The starting design is an 86-residue helical minibinder that lays its first two helices against its target, thiosulfate sulfurtransferase like domain containing 1, from placental mammals.

The target's sequence is MAGGPFAPSSASTVSLPELRSLLTSGRARLFDVRSREEAAAGTIPGAVNIPVSELESALQMEPAAFQALYRAEKPKQEDENLVFFCQMGKRGFQATQLARRLGYTGARNYAGAYKEWFEKEG

The binder starts as PTAEERERRRQNASELRIMKEKIDILFRALDAAGGDRKARRAYRRGIRLMFRRLRRLMAQVREEEGPAGVEQDRRDVREVLRRLAQ

Predicted starting complex, target first:
């Protein structure tokens, strides 16, 4: 019985193979929680940059304001596969926990982070 | 001050600057919204949310660095309040 929705580690994290699958199928939203400067130097294609320091405010604002600031549609609380990542994993884990506390139960952490992505995909 | 304290001060300054930049983006969106009352309400609410966050960070920075660390930010806060009163 592979990890289902009740398996703690698989429910809250995403491996690189799973991330590829989710992106290919269009079933994930990626959020780069690194600084603006880090994301400008390179990010995972399709990621929306929301530095972890402003994530709480971003997820609490109304959709029109979110769109104005981040030029992307605000995720809905019921959305699945809201994937957060940073450079090395720490900020991405913090972001995932924060999003889940705010009711985004589909929030997940790409623990390999941009370092892994760059090494293997870049 | 230690290297860690200097880095924290740089991060604080960057975060304050970014919050003010985003408040400005929302004011521009508000000014451009025309007769769209729903969008205007959303932008004003977004401004108030970011403003409360800005005030909290300023209080933390003042506690850590003293009142000189937020002097320019206090002037910018007055301007935000003036614009919100319009």
């Amino acid at each position: 019985m592979a990890g289902g929705p009740f398996a703690p580690s698989s429910a809250s994290t995403v491996s690189l193979p799973e991330l590829r699958s989710l992106l290919t199928s269009g079933r994930a939203r990626l959020f780069d929680v690194r600084s603006r400067e880090e994301a400008a130097a390179g990010t995972i294609p399709g990621a929306v940059n929301i530095p972890v320091s402003e994530l709480e405010s971003a997820l609490q604002m109304e959709p029109a304001a979110f769109q104005a600031l981040y030029r992307a549609e605000k995720p809905k609380q019921e959305d699945e596969n809201l994937v957060f990542f940073c450079q090395m994993g720490k900020r991405g884990f913090q972001a995932t926990q924060l999003a889940r506390r705010l009711g985004y139960t589909g929030a997940r952490n790409y623990a390999g982070a941009y370092k892994e992505w760059f090494e293997k995909e870049g | 001050p230690t290297a860690e304290e200097r880095e924290r001060r740089r991060q604080n300054a960057s975060e304050l600057r970014i919050m003010k930049e985003k408040i400005d983006i929302l004011f521009r969106a508000l000014d451009a919204a025309g007769g769209d009352r729903k969008a205007r309400r959303a932008y004003r609410r977004g401004i108030r949310l970011m403003f409360r966050r800005l005030r909290r960070l300023m209080a933390q920075v003042r506690e850590e660095e003293g009142p000189a660390g937020v002097e320019q930010d206090r002037r910018d806060v007055r301007e935000v309040l003036r614009r919100l009163a319009q």

All structures and binding changes here are computed predictions, not observations. On the binder's first helix, Glu21 and Lys22 form salt bridges with the target's Arg36 and Glu54 respectively, while Ile25 and Leu26 rest against target Leu69. The second helix runs along the target from Ser53 to Ala65. Each design is compared with the reference, meaning the best design so far, and substitutions always refer to the binder.

Binder Leu49, on the second helix, lies against target Ser57, Gln60 and Met61, and its neighbour Met50 grazes Ser57 and Met61. Does p.Leu49Ser with p.Met50Gln strengthen the binder's hold on the target?

No, predicted binding gets far weaker, and the reference stands. The variant cannot be placed reliably, so its contacts are unknown. Two polar replacements probably strip hydrophobic cover from target Met61, though their effects cannot be separated.

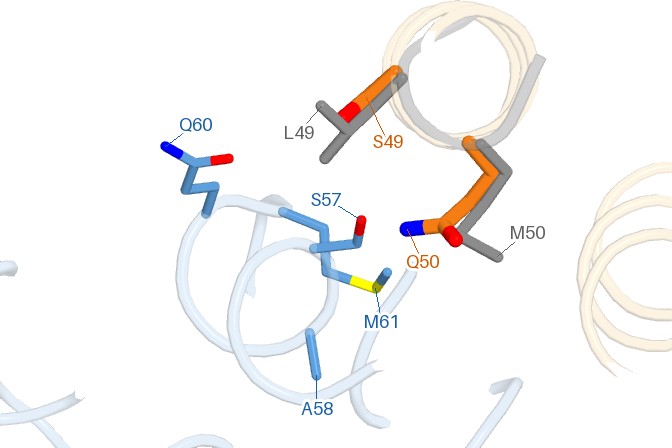
The p.Leu49Ser and p.Met50Gln variant is laid onto the earlier pose by target Ser57, Ala58, Gln60 and Met61, with old side chains gray, new ones orange and target residues blue. Dashes in these pictures mark polar contacts in a single prediction; the discussion ignores those that don't recur across predictions.

Binder Gly46, on the second helix, just reaches target Ala65, while Gln72, on the third, makes no lasting contact. Will p.Gly46Asn and p.Gln72Glu let the binder engage the target more strongly?

No, far less strongly in the prediction, and neither is kept. No dependable bound arrangement emerges. Position 46 is the likelier cause, since asparagine may not fit where glycine allows the helices to approach closely.

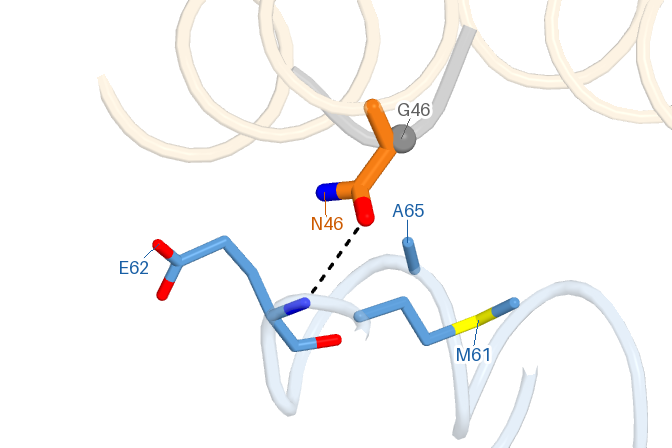
The p.Gly46Asn substitution is shown with target Met61, Glu62 and Ala65.

On the binder's first helix, Glu15 brushes target Ser53 and Ala29 brushes target Ala68. Would ordering p.Glu15Asp with p.Ala29His give a better binder than the reference?

Yes, a better binder is predicted, and this becomes the reference. Asp15 has no stable partner, but His29 settles against target Ala68. Binder Met50 also closes on target Met61, while Leu49 eases off target Ser57. A larger residue at 29 plausibly fills space that alanine leaves open, although neither substitution is tested alone.

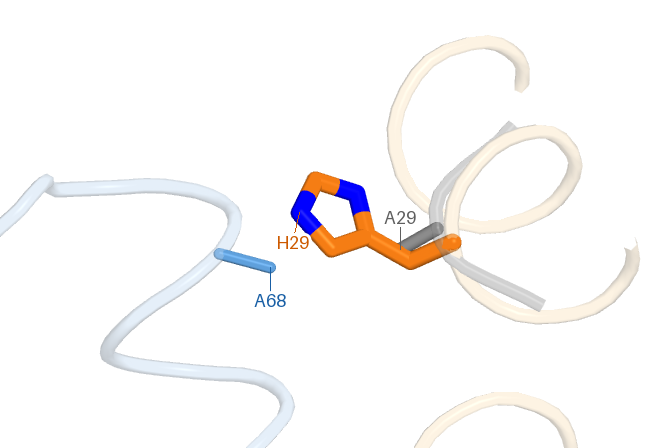
The p.Ala29His substitution is shown with target Ala68.

Binder Ile18, on the first helix, leans on target Arg36, and His29 on target Ala68. Does p.Ile18Asp with p.His29Phe improve binding, or is it a liability?

It improves predicted binding, and both are carried forward. Phe29 keeps the Ala68 contact. Asp18 stays against Arg36 and adds a salt bridge to it, despite the nearby negative charge of target Glu54, and binder Asp15 gains a hydrogen bond to target Ser53. One reasonable inference is that this charged patch suits a polar side chain better than isoleucine.

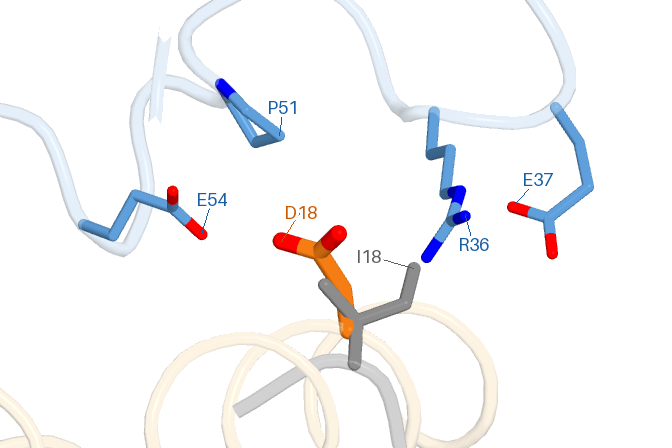
The p.Ile18Asp substitution appears among target Arg36, Glu37, Pro51 and Glu54.

Binder Lys22 lies along target Leu69 and Tyr70 and pairs with Glu54, while binder Met50 contacts Glu54 and Met61. Would a design with p.Lys22Leu and p.Met50Arg outcompete the reference for the target?

No, it is predicted to lose by a wide margin and is set aside. It has no trustworthy pose, but chemistry suggests two problems: leucine cannot form lysine's salt bridge, and arginine brings bulk and charge next to hydrophobic Met61. Either could be responsible.

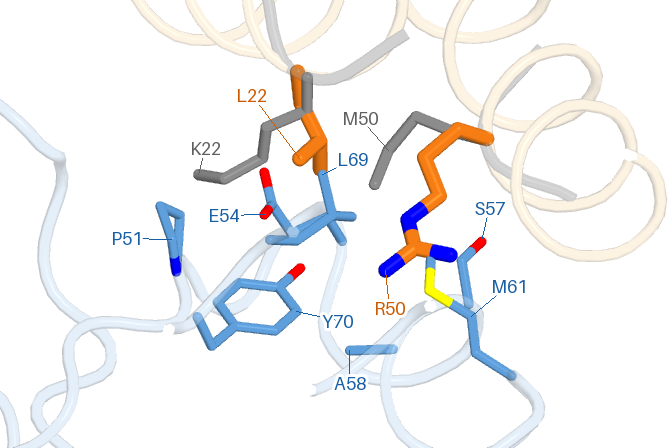
The p.Lys22Leu and p.Met50Arg variant is laid onto the earlier pose by target Pro51, Glu54, Ser57, Met61, Leu69 and Tyr70.

On the binder's second helix, Phe51 has no regular target contact, and Arg53 rests on the target's Ser53 and hydrogen-bonds to its backbone. Do p.Phe51Leu and p.Arg53Ser strengthen the binder's hold?

Yes, they strengthen modelled binding, and both enter the reference. Leu51 stays out of contact, while the binder's new Ser53 sits against target Glu54 and hydrogen-bonds to target Ser57. Binder Leu49 regains Ser57, and binder Arg56 forms a salt bridge with target Glu56. A compact residue at 53 may let this helix seat better, though an indirect contribution from Leu51 remains possible.

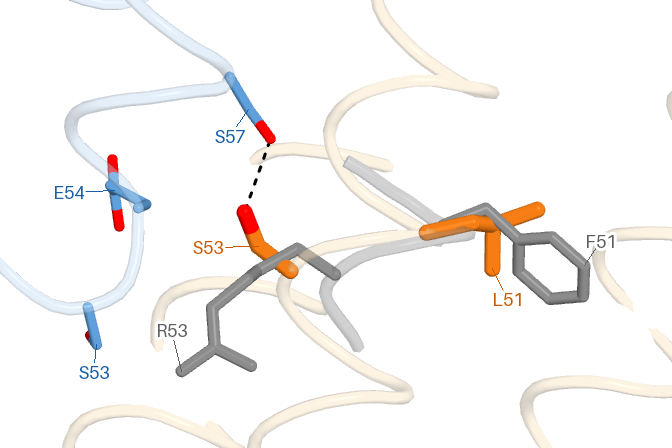
The p.Arg53Ser and p.Phe51Leu substitutions are shown with target Ser53, Glu54 and Ser57.

Binder Lys22 now contacts target Glu54 and Leu69, with its salt bridge intact, and Leu26 covers target Ala65 and Leu69. Will p.Lys22Arg and p.Leu26Phe make the binder engage more strongly?

No, the computed engagement is weaker, so the reference stays. Phe26 adds target Met61, and Arg22 keeps the Glu54 bridge while reaching target Tyr70 and the backbone of Asn49. However, Arg22 also brings positive charge close to target Arg36, which loses its bridge to binder Asp18. That disturbance may outweigh the added contacts.

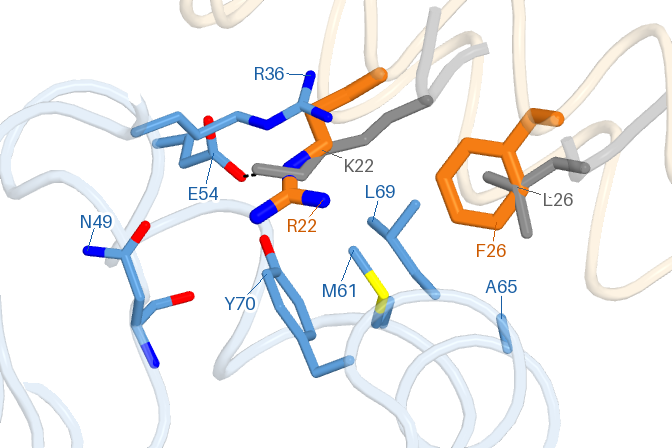
The p.Lys22Arg and p.Leu26Phe substitutions appear with target Arg36, Asn49, Glu54, Met61, Ala65, Leu69 and Tyr70.

Binder Asp15 hydrogen-bonds to target Ser53, and Gly46 skims target Met61 and Ala65. Would ordering p.Asp15Glu with p.Gly46Ser yield a better binder?

No, an equivalent one is predicted, and the reference is unchanged. Glu15 preserves the hydrogen bond, and Ser46 only grazes target Met61, Glu62 and Ala65. Target Glu37 switches its salt bridge from binder Arg17 to Arg10. Serine seems small enough for a space that asparagine may overfill.

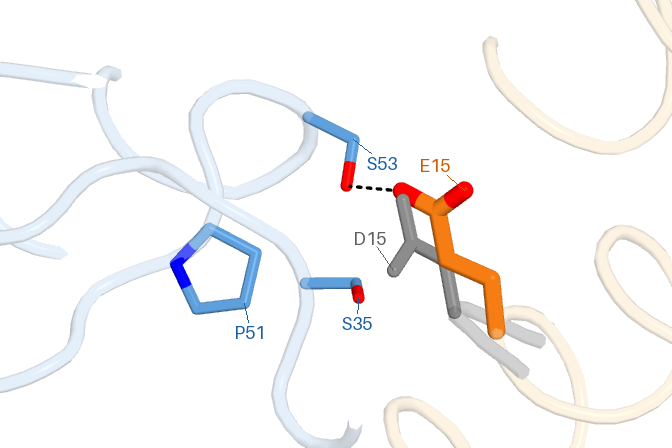
The p.Asp15Glu substitution is shown with target Ser35, Pro51 and Ser53.

Binder Leu26 rests on target Ala65 and Leu69, while binder Ser53 meets target Glu54 and hydrogen-bonds to Ser57. Is p.Leu26Phe with p.Ser53Pro an improvement or a liability?

Neither; the pair is computed to be neutral and is not kept. Phe26 again reaches target Met61, and Pro53 holds the Glu54 contact without the hydrogen bond. Compactness may therefore matter more at 53 than that bond. Tolerance of Phe26 here also points toward Arg22 as the cause of the earlier loss.

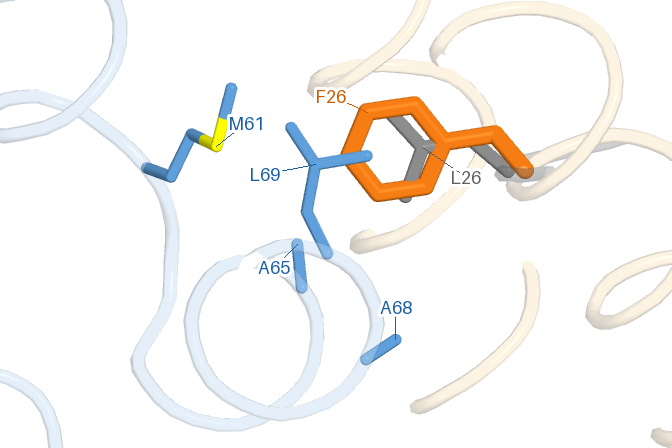
The p.Leu26Phe substitution appears beside target Met61, Ala65, Ala68 and Leu69.

Binder Asp15 has its hydrogen bond to target Ser53, and Phe29 lies on target Ala68. Would a design with p.Asp15Gln and p.Phe29Leu outcompete the reference?

Plausibly not; they are predicted to be evenly matched, and the reference remains. Gln15 only brushes target Ser35 and Ser53, and Leu29 makes slight contact with Ala68. Meanwhile binder Lys22 gains target Tyr70 and Met50 gains target Met61. Either the weakened contacts are worth little or these gains offset them.

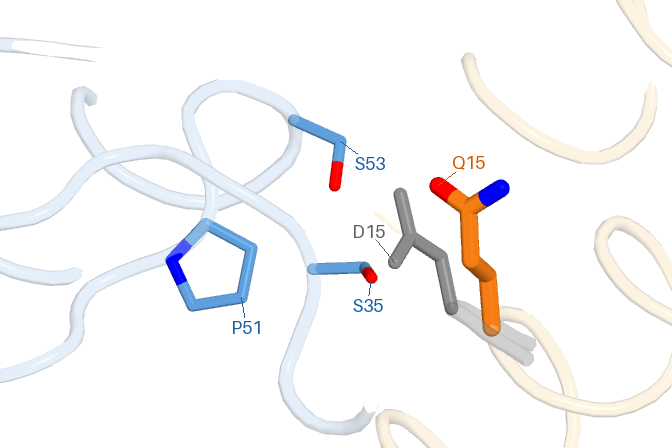
The p.Asp15Gln substitution is shown with target Ser35, Pro51 and Ser53.

With binder Phe29 against target Ala68, and binder Ser53 engaging target Glu54 and Ser57, do p.Phe29Val and p.Ser53His tighten the hold?

No, predicted binding gets weaker, and both are dropped. Val29 still contacts Ala68. His53 keeps Glu54 but trades the Ser57 hydrogen bond for one to the backbone of target Ser53, much like the original arginine, and binder Asp15 and Met19 lose their contacts with that serine. Renewed bulk at 53 is a likely cause, though the short, branched valine may share responsibility.

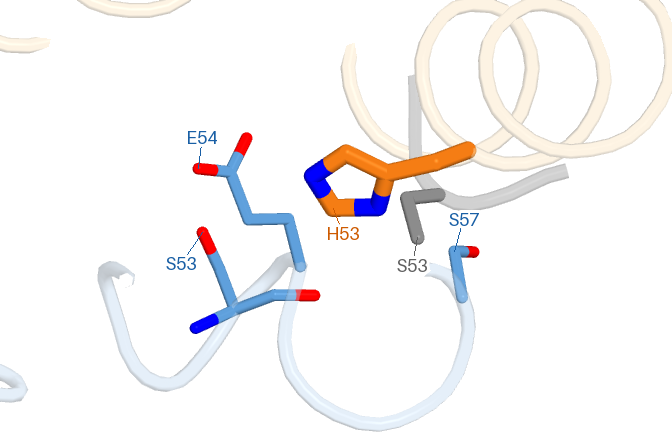
The p.Ser53His substitution appears with target Ser53, Glu54 and Ser57.

Binder Asp18 bridges to target Arg36 close to Glu54, and binder Met50 lies against that glutamate. Does p.Asp18Ser with p.Met50Leu help binding or hurt it?

Neither; the modelled effect is neutral, and the reference holds. Ser18 merely skims target Arg36, Pro51 and Glu54, while Leu50 settles on target Met61. Serine gives up an attraction and a repulsion together, which may roughly cancel. Leucine keeps position 50 hydrophobic, unlike the glutamine and arginine tried there.

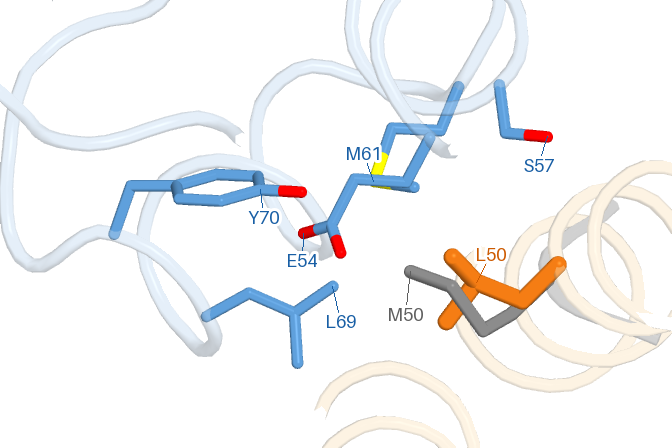
The p.Met50Leu substitution is shown with target Glu54, Ser57, Met61, Leu69 and Tyr70.

Binder Phe29 contacts target Ala68, whereas the binder's Gln60, on the second helix, has no consistent partner. Will p.Phe29Tyr and p.Gln60Glu let the binder engage more strongly?

No, about as strongly by prediction, so neither is adopted. Tyr29 rests on Ala68 as phenylalanine does, and Glu60 remains unengaged. The added hydroxyl and charge apparently find nothing useful to do.

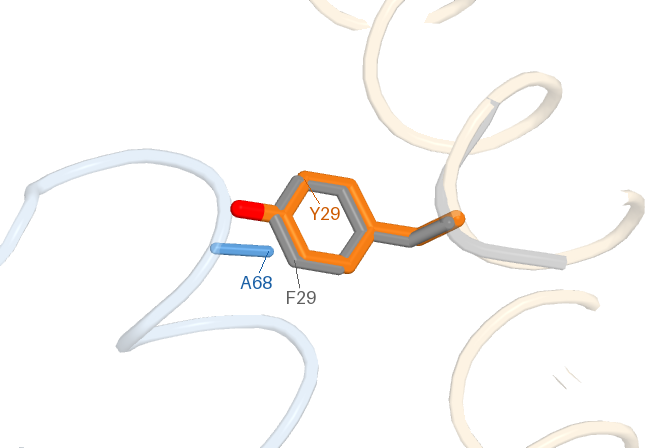
The p.Phe29Tyr substitution appears beside target Ala68.

Binder Asp15 and Asp18 make polar links to target Ser53 and Arg36 respectively. Would ordering p.Asp15Glu with p.Asp18Gln give a better binder?

No, the expected result is an equivalent binder, and the reference stays. Glu15 retains the Ser53 hydrogen bond. Gln18 lies against Arg36 without a salt bridge and hydrogen-bonds to target Glu37, which loses its bridge to binder Arg17. Together with the serine variant, this suggests that polarity is enough at 18 and charge is optional.

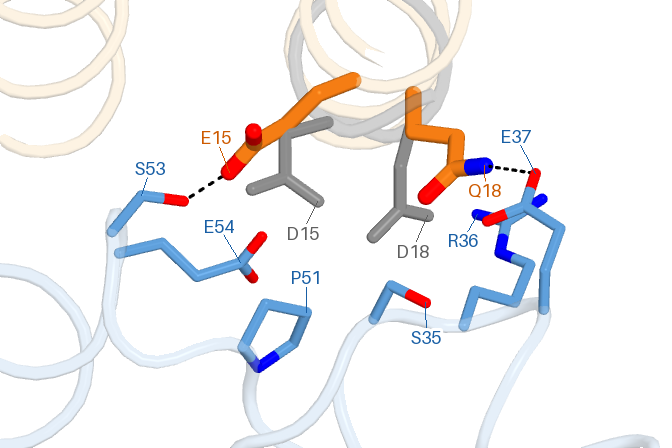
The p.Asp18Gln and p.Asp15Glu substitutions are shown with target Ser35, Arg36, Glu37, Pro51, Ser53 and Glu54.

Binder Phe29 sits on target Ala68, and binder Arg62, on the second helix, makes no sustained contact. Would a design with p.Phe29His and p.Arg62Tyr outcompete the reference?

Plausibly not; the prediction has them level, and the reference is retained. His29 keeps the Ala68 contact and Tyr62 finds no partner. Since histidine and phenylalanine look interchangeable here, the earlier gain from p.Ile18Asp with p.His29Phe probably owes more to position 18.

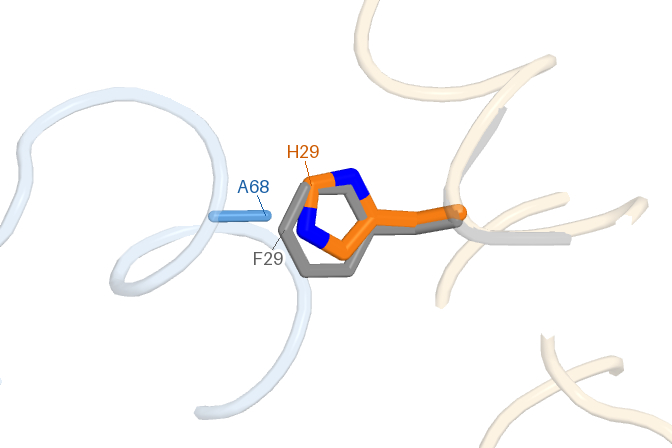
The p.Phe29His substitution is shown with target Ala68.

On the binder's first helix, Asp15 hydrogen-bonds to target Ser53 and Arg17 forms a salt bridge with target Glu37. Do p.Asp15His and p.Arg17Glu strengthen the hold?

No, predicted binding stays roughly where it is, and neither is carried forward. His15 moves onto target Ser35, and Glu17 has no steady partner. Binder Arg10 takes over the bridge to Glu37, which may explain why the charge reversal is tolerated.

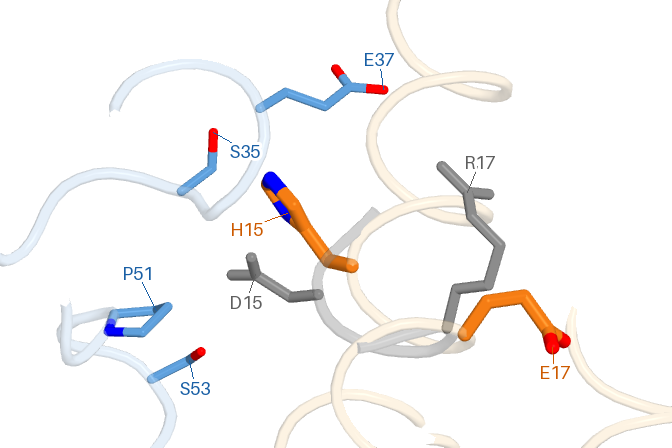
The p.Asp15His and p.Arg17Glu substitutions appear with target Ser35, Glu37, Pro51 and Ser53.

The best design overall carries p.Glu15Asp, p.Ile18Asp, p.Ala29Phe, p.Phe51Leu and p.Arg53Ser. It is predicted to bind far better than the start, with a confidently modelled interface.

Its sequence is PTAEERERRRQNASDLRDMKEKIDILFRFLDAAGGDRKARRAYRRGIRLMLRSLRRLMAQVREEEGPAGVEQDRRDVREVLRRLAQ

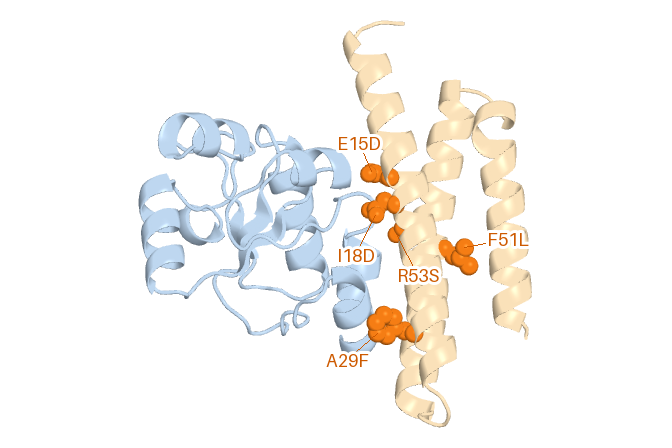
The whole final complex shows the target in pale blue and the binder in pale orange, with side chains that differ from the start as orange spheres.

The predictions favor a binder that covers the target's Met61, Ala65 and Leu69 with hydrophobic side chains and meets its Arg36 and Glu54 with polar ones. On the binder's first helix, that means a polar residue at 18, lysine at 22, leucine or phenylalanine at 26, and a ring or leucine at 29 facing target Ala68. Binder Glu21 and Ile25 also sit in the interface but are never varied, while position 15 accepts several polar residues. On the second helix, the favored pattern is glycine or serine at 46, leucine at 49, methionine or leucine at 50, and a compact serine or proline at 53.

Because the substitutions come in pairs, the cautions are inferences. The predictions argue against polar replacements at binder positions 49 and 50, added bulk at 46 or 53, and exchanging Lys22 for a residue that either abandons target Glu54 or carries positive charge toward target Arg36.